# Side-chain substitutions in a nanobody against aspartate kinase

The starting design is a nanobody (VHH) modelled against aspartate kinase from the Terrabacteria group. It sits on a largely helical surface, using all three CDRs and part of its framework. Every structure and outcome here is computed, and none has been checked by experiment.

Target sequence: MRDERIWIHGGEFLRVRVPAYLERSLQLALAGVHAPFFEHRDAGALEVVLQGSEWERIAPRFAGSTVTAGFRLVSVHPGPDSAFPARLRRALNEDGVEAALLPSFHHDHVLVRDDQLPRCLEVVRQLLSDSTAR

Starting nanobody: EVQLVESGGGLVQAGGSLRLSCAASGFTISTATVTWYRQAPGKEREWVAAILSGDLIFYADSVKGRFTISRDNSKNTVYLQMNSLKPEDTAVYYCNVLIRRGVYKSTEYWGQGTQVTVSS

Predicted starting complex, target first:
């Protein structure tokens, strides 16, 4: 078994966009949500990526939210390579993998549809293999 | 020409075991990414286990500790050993293969599927 720098998080992940008037309430609710989860602003709207089980607990308070399901989360620890996120995005696009990149301090996170997970994993493996000889 | 032939499915009692095979011809399995998917009636196809071209192995949470994926390059075949089978494992199991066509480009092939039925 080779050195594992790739982690597939358990369970389904969701992308949730809440109505503007509920954004503060969601941010407060996230204090009780287990990691990993991600917030970002897209075209002025708040979007959160989180596990489906965590969303089920809080969803009744957020009627009117848009929920997109069917995702898996892959975390990658590429080591000290500041160009890795850019290389990963290009490689995923080249193989036709529709993914959102969710960077954090120590990891790059890839949100990908379940049926594209094998393509995503192979791309990540190739990128990590290309850098291992150093 | 690429061909994938799944075999090893059948009817088994809960707690039993089955071994699925995905035999490849027309390419070398050792350099491919092979993934087992399954689809139960009325459900979407879901990922089960994968073995990447570098022999990195991944399992879905629902099968970890019970299923084992392996590759036998001498027989150009990938196996899925399924132990401690449960009724919820009942599905058609499909072998999926990604063959490299460029640095980051792959071509996907699917087998016909093999039925696994787990009775209580």
């Amino acid at each position: 078994m080779r050195d594992e720098r790739i982690w597939i998080h358990g369970g389904e992940f969701l992308r949730v966009r809440v109505p503007a008037y509920l954004e503060r309430s969601l941010q407060l609710a996230l204090a009780g949500v287990h990691a990993p989860f991600f917030e970002h602003r897209d075209a002025g709207a708040l979007e959160v990526v989180l596990q489906g089980s965590e969303w089920e607990r809080i969803a009744p308070r957020f009627a009117g939210s848009t929920v997109t399901a069917g995702f898996r989360l892959v975390s990658v620890h590429p080591g000290p390579d500041s160009a890795f996120p850019a290389r990963l995005r290009r490689a995923l696009n080249e193989d036709g993998v529709e993914a959102a990149l969710l960077p954090s301090f120590h990891h790059d996170h890839v949100l990908v549809r379940d049926d594209q997970l094998p393509r995503c994993l192979e791309v990540v493996r190739q990128l990590l293999s290309d850098s291992t000889a150093r | 020409e690429v061909q994938l032939v799944e075999s090893g499915g059948g009817l088994v009692q809960a707690g039993g075991s089955l071994r699925l095979s995905c035999a490849a011809s027309g390419f070398t399995i050792s350099t491919a990414t092979v993934t087992w998917y399954r689809q139960a009636p009325g459900k979407e196809r879901e990922w089960v286990a994968a073995i990447l071209s570098g022999d990195l192995i991944f399992y879905a949470d629902s099968v970890k500790g019970r299923f084992t994926i392996s590759r036998d390059n001498s027989k150009n075949t990938v196996y899925l050993q399924m132990n401690s089978l449960k009724p919820e494992d009942t599905a058609v199991y499909y072998c999926n293969v990604l063959i490299r066509r460029g640095v980051y480009k792959s071509t996907e092939y699917w087998g016909q599927g093999t039925q696994v039925t787990v009775s209580s």

Numbering runs sequentially along each chain rather than following an antibody scheme. Residues belong to the nanobody unless marked as the target's.

In CDR1, Thr33 hydrogen bonds to target Glu122. In CDR2, Ser53 bonds to target Glu122 and Arg125, Leu52 and Leu56 lie against that arginine, and Phe58 covers target Ile6, Ile8 and Leu121. Framework residues Tyr37 and Trp47 meet the target loop at Asp114 and Asp115. CDR3 puts Leu98 beside target Arg119, Arg100 beside target Gln126, Tyr104 against target Ala91 and Leu127, and Ser106 by target Asp95.

## Val103 to Ala and Ser106 to Asn

With Val103 to Ala and Ser106 to Asn together, the predicted effect is positive. Ser106 makes backbone hydrogen bonds with target Asp95 and Arg119. Asn keeps these, and its longer amide side chain adds bonds to target Asp95 and Gln126. Val103 only grazes target Gln126, and Ala makes no lasting contact. Elsewhere, Arg100 gains a salt bridge to target Asp130.

The amide is the likelier source of the gain, although neither substitution is tested alone. Both carry forward into the incumbent, meaning the best design so far.

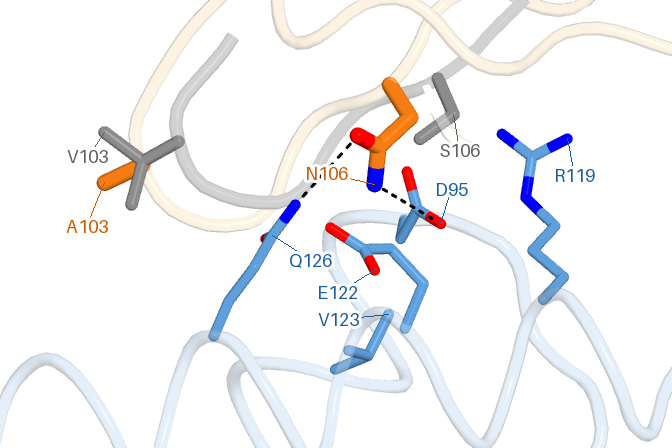
Ser106 to Asn and Val103 to Ala, with old side chains in gray, new ones in orange, and target residues including Asp95, Arg119 and Gln126 in blue. Each close-up shows one of several predicted models, with close polar atoms joined by dashes; the discussion ignores those that don't recur across predictions.

## Tyr104 to Val

Tyr104 to Val underperforms the incumbent in silico. The tyrosine spans target Ala91 and Leu127 and hydrogen bonds to target Asp130, whereas valine keeps only the alanine contact. A short, branched side chain probably cannot cover this surface as a ring does, and Tyr104 stays.

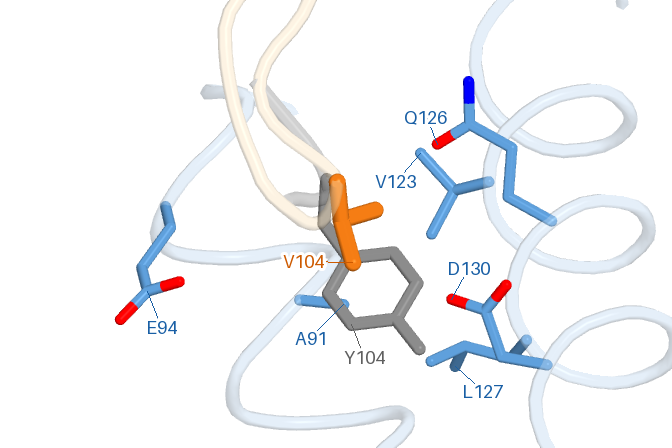
Tyr104 to Val beside target Ala91, Leu127 and Asp130.

## Leu56 to Arg and Asn106 to Ala

Combining Leu56 to Arg with Asn106 to Ala has a strongly negative predicted effect. The variant cannot be placed reliably on the target, so only the old contacts offer clues. Leu56 lies among target Arg2, Asp3 and Arg125, where another positive charge could be repelled. Alanine at 106 lacks the amide that bonds to target Asp95 and Gln126. Either could be responsible, and neither is kept.

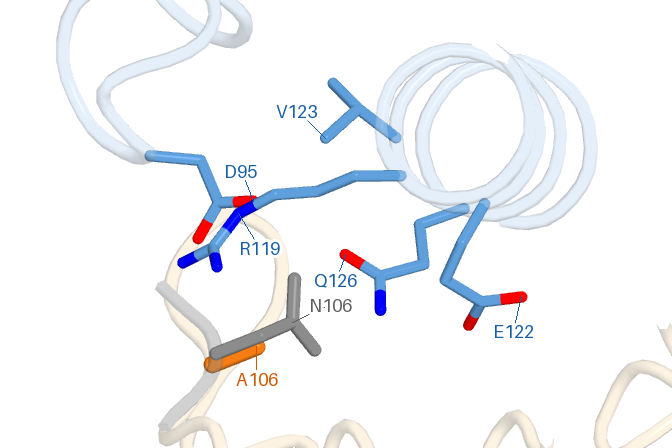
Asn106 to Ala, with the variant laid onto the earlier design's pose, near target Asp95, Arg119 and Gln126.

## Leu98 to Arg

Leu98 to Arg leaves the prediction about level. Like leucine, arginine rests against target Arg119. It adds a salt bridge to target Asp95, but also brings its charge close to that target arginine, and Asn106 loses its backbone bond to the aspartate. The gains and costs plausibly cancel, so the incumbent keeps Leu98.

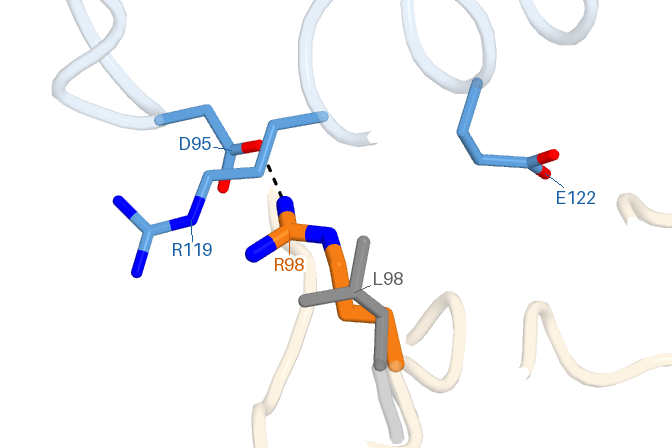
Leu98 to Arg with target Asp95, Arg119 and Glu122.

## Leu98 to Ser and Arg100 to Tyr

The variant carrying Leu98 to Ser and Arg100 to Tyr underperforms by a wide margin in silico. Ser98 has no stable contact with the target. Tyr100 touches target Glu122 and Gln126 but cannot replace the salt bridge to target Asp130, and Asn106 loses its hydrogen bonds to target Asp95. The CDR3 polar network appears to suffer broadly, though the cost cannot be divided between the substitutions. Both are dropped.

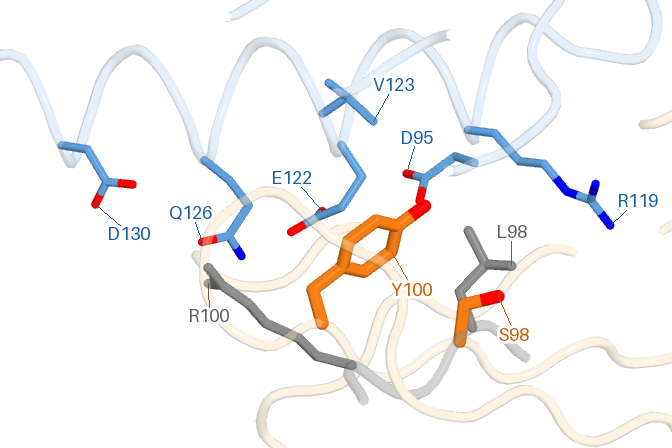
Arg100 to Tyr and Leu98 to Ser near target Arg119, Glu122, Gln126 and Asp130.

## Phe58 to Tyr

Phe58 to Tyr outperforms the incumbent in silico. Both rings sit on target Ile8 and Leu121, and the new hydroxyl shows no hydrogen bond to the target, so the local contacts do not explain the gain. Nearby, however, Leu56 now touches target Met1, and Ile57 forms a backbone-to-backbone hydrogen bond with it. CDR2 may be settling better against the target's N-terminus. Tyr58 joins the incumbent.

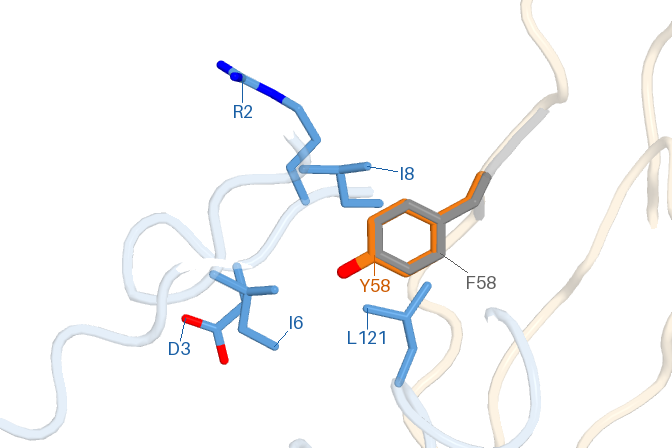
Phe58 to Tyr beside target Ile6, Ile8 and Leu121.

## Lys105 to Tyr

For Lys105 to Tyr, the predicted effect is negative. Either side chain only brushes target Glu94 and Asp95, but neighbouring Tyr104 loses its contact with target Gln126 and its bond to target Asp130. The substitution may shift the loop, or remove a loose attraction between lysine and the acidic patch. Lys105 is retained.

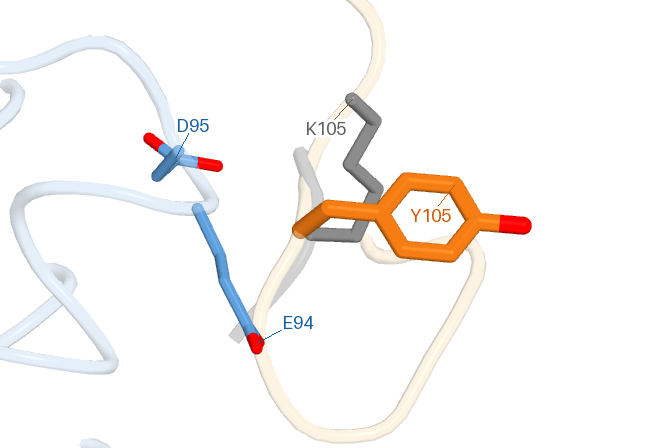
Lys105 to Tyr near target Glu94 and Asp95.

## Ser53 to Asn and Asn106 to Lys

Ser53 to Asn plus Asn106 to Lys falls far below the incumbent in silico. Lys106 forms salt bridges with target Asp95 and Glu122, but gives up the asparagine's hydrogen bonds to target Asp95, Arg119 and Gln126. Asn53 has only a backbone bond to target Arg125, and both it and Thr33 are left without a bond to target Glu122. New salt bridges apparently need not repay the loss of well-placed hydrogen bonds. The pair is discarded.

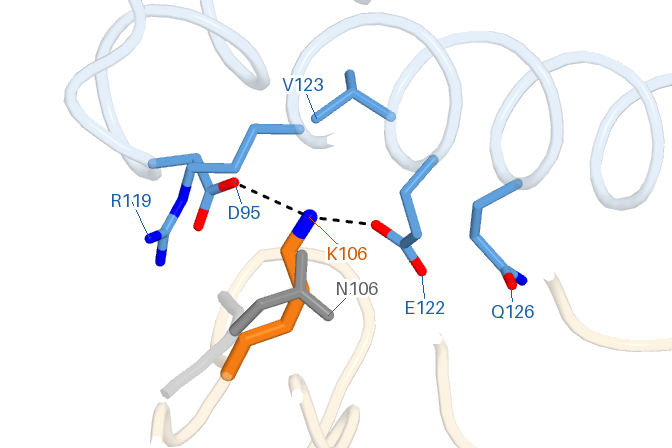
Asn106 to Lys among target Asp95, Arg119, Glu122 and Gln126.

## Leu52 to Met and Tyr104 to Glu

The predicted effect of Leu52 to Met with Tyr104 to Glu is large and negative. Met52 still touches target Leu121 and Arg125 but leaves target Glu122, and Ser53 loses its bonds to that glutamate. Glu104 holds none of the tyrosine's contacts, perhaps because target Glu94 and Asp130 make the area unwelcoming to another acid. With both loops disturbed, neither substitution can be singled out, and the incumbent stands.

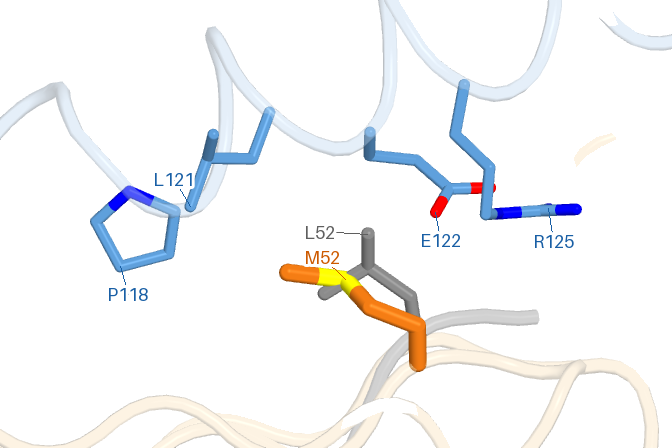
Leu52 to Met against target Pro118, Leu121, Glu122 and Arg125.

## Tyr104 to Ser

In silico, Tyr104 to Ser underperforms. Serine only skims target Glu94 and Asp95, giving up the contacts with target Ala91, Gln126 and Leu127 and the bond to target Asp130. Together with the valine result, this suggests that the position needs reach and surface area, which a small side chain lacks whether polar or hydrophobic. Tyr104 remains.

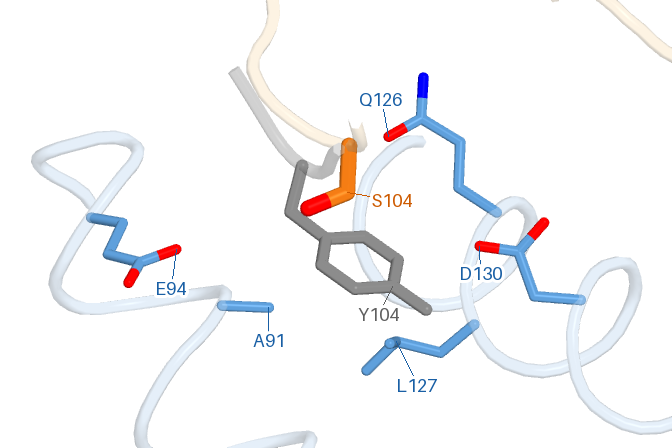
Tyr104 to Ser with target Ala91, Gln126, Leu127 and Asp130.

## Thr33 to Ser

Thr33 to Ser has a positive predicted effect. Serine stays against target Glu122, although threonine's hydrogen bond to it is gone. Ser53 gains a backbone bond to target Arg125, and Leu98 reaches target Glu122. Tyr104 picks up target Arg90 while leaving target Gln126, Leu127 and Asp130.

Removing a methyl group may let the nanobody seat a little differently, but this mix of gains and losses gives no clear cause. Ser33 is carried forward.

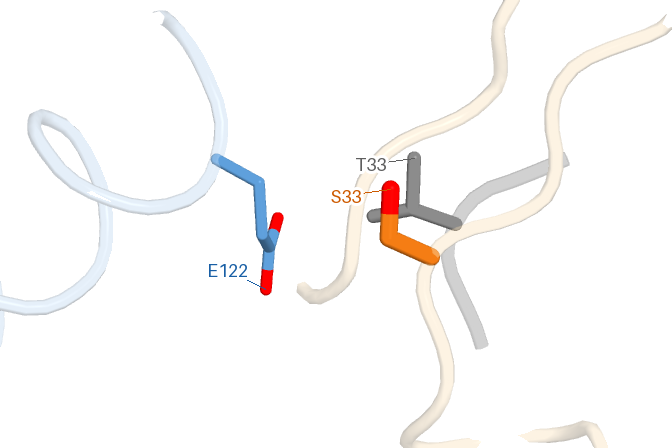
Thr33 to Ser next to target Glu122.

## Ser33 to Tyr

Ser33 to Tyr heavily underperforms the new incumbent in silico. No dependable model of the complex emerges, so there are no new contacts to inspect. Since even serine touches target Glu122, and does better than threonine, an aromatic ring probably has too little room. Ser33 stays.

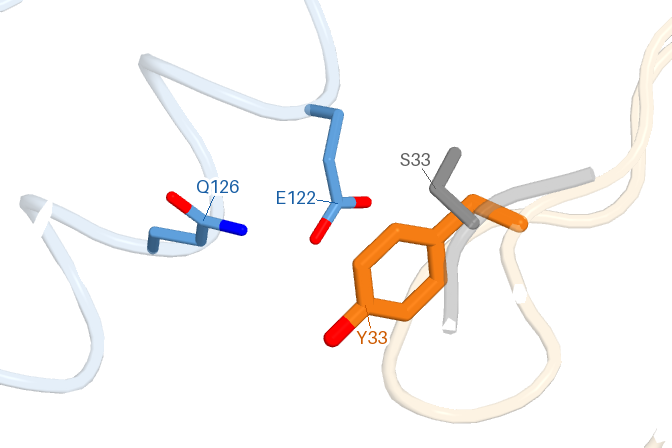
Ser33 to Tyr near target Glu122 and Gln126.

## Ser53 to Asn

On its own, Ser53 to Asn has a negative predicted effect. Serine bonds to target Glu122 and Arg125 through both backbone and side chain. Asparagine leans on the arginine and keeps the backbone bond to it, but loses the rest. The short hydroxyl seems to fit a geometry that the longer amide cannot, which may also account for part of the earlier loss alongside Lys106. Ser53 is kept.

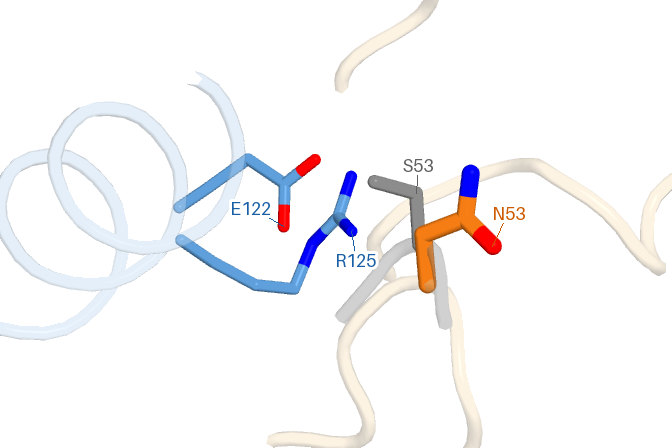
Ser53 to Asn with target Glu122 and Arg125.

## Glu108 to Gln

Glu108 to Gln is roughly neutral in the prediction. This CDR3 glutamate lies against target Arg119 and forms a salt bridge with it. Glutamine preserves the contact without the charge, so the bridge appears to add little, as is common for ion pairs that compete with water. The incumbent retains Glu108.

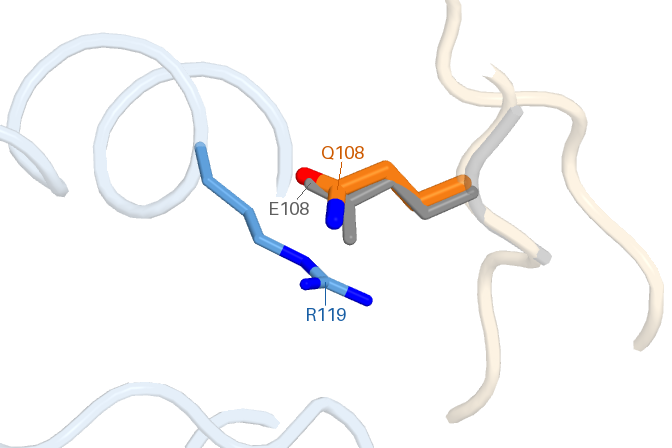
Glu108 to Gln beside target Arg119.

## Ser53 to Trp and Leu56 to Phe

Pairing Ser53 to Trp with Leu56 to Phe gives a sharply negative predicted effect. Phe56 touches the same target residues as leucine: Met1, Arg2, Asp3 and Arg125. Trp53 reaches target Ser129 but, of serine's hydrogen bonds, keeps only the backbone one to target Arg125. Leu52 also comes away from target Glu122 and Arg125. Tryptophan is the more likely culprit given the Asn53 result, though it is not tested alone. Neither substitution is adopted.

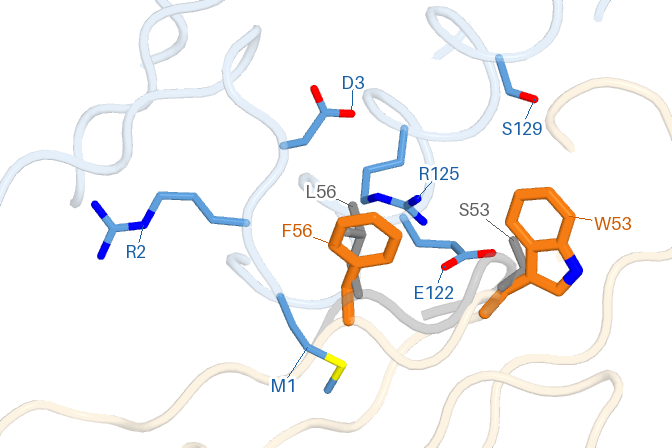
Leu56 to Phe and Ser53 to Trp near target Met1, Arg2, Asp3, Glu122, Arg125 and Ser129.

## Leu98 to Asp

Leu98 to Asp performs about as well as the incumbent in silico. Aspartate stays against target Arg119 and forms a salt bridge with it, but loses leucine's contact with target Glu122. Leucine, arginine and aspartate all give similar predictions here, perhaps because the mixed charges nearby offer either sign both a partner and a penalty. Leu98 remains in place.

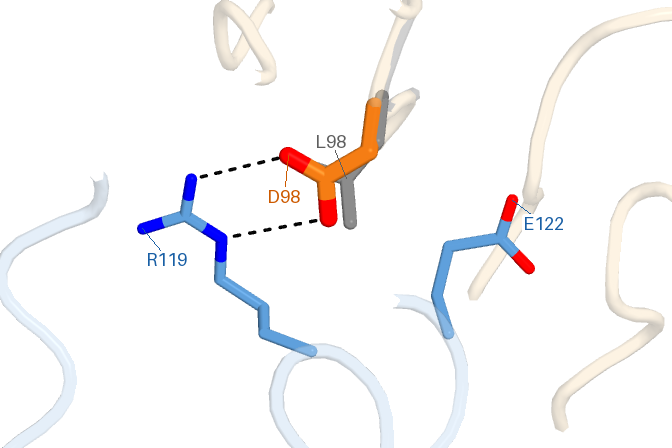
Leu98 to Asp with target Arg119 and Glu122.

## Tyr104 to Phe

Tyr104 to Phe makes no appreciable difference to the prediction. Phenylalanine keeps the contacts with target Arg90, Ala91 and Glu94 and adds target Leu127. In this incumbent the tyrosine has already lost its bond to target Asp130, so the ring appears to matter more than the hydroxyl. Tyr104 is retained.

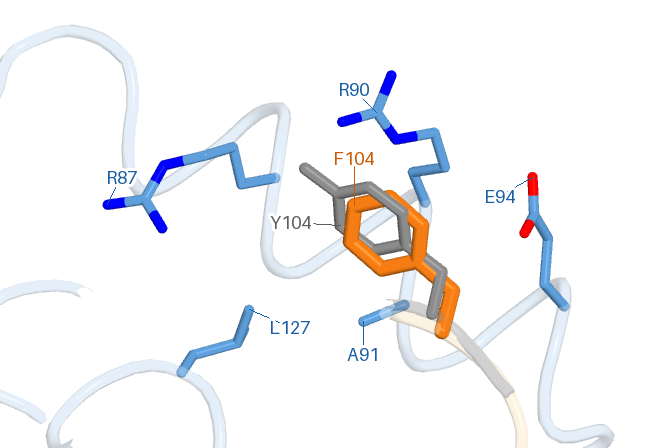
Tyr104 to Phe against target Arg90, Ala91, Glu94 and Leu127.

## The resulting design

The best design carries Thr33 to Ser, Phe58 to Tyr, Val103 to Ala and Ser106 to Asn. It far outperforms the start in silico, and its interface is predicted with confidence.

Final nanobody: EVQLVESGGGLVQAGGSLRLSCAASGFTISTASVTWYRQAPGKEREWVAAILSGDLIYYADSVKGRFTISRDNSKNTVYLQMNSLKPEDTAVYYCNVLIRRGAYKNTEYWGQGTQVTVSS

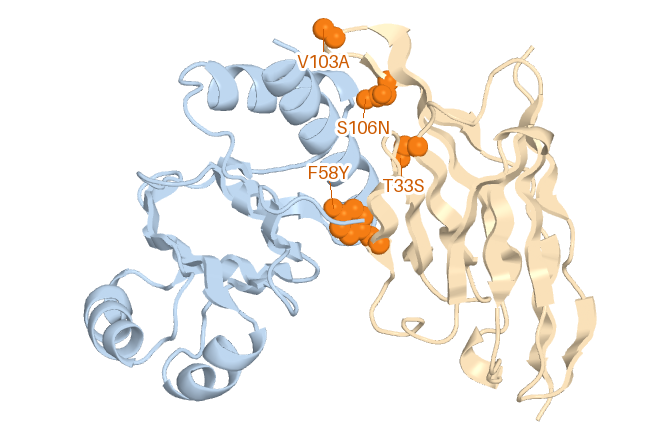
The whole final complex, with the target in pale blue, the nanobody in pale orange, and side chains that differ from the start as orange spheres.

## What this target wants from a binder

The predictions favor compact polar side chains along the target helix that carries Glu122, Arg125 and Gln126. That means serine at 33, a hydrogen-bonding serine at 53, and probably asparagine at 106 to link target Asp95 and Gln126, although 106 is only ever changed alongside another position.

Around this core they favor aromatic rings: tyrosine at 58 over target Ile8 and Leu121, and tyrosine or phenylalanine at 104 against target Ala91. Leu52, Leu56 and the Arg100 salt bridge to target Asp130 look worth keeping, on the weaker evidence of paired substitutions. Thr35, Tyr37 and Trp47 also contact the target but are never varied. Position 98 accepts either charge, and 108 can do without its own.

The predictions disfavor bulk at 33 or 53, small side chains at 104, and tyrosine in place of Lys105. They also give no reason to chase salt bridges for their own sake, especially at the expense of an existing hydrogen-bond network.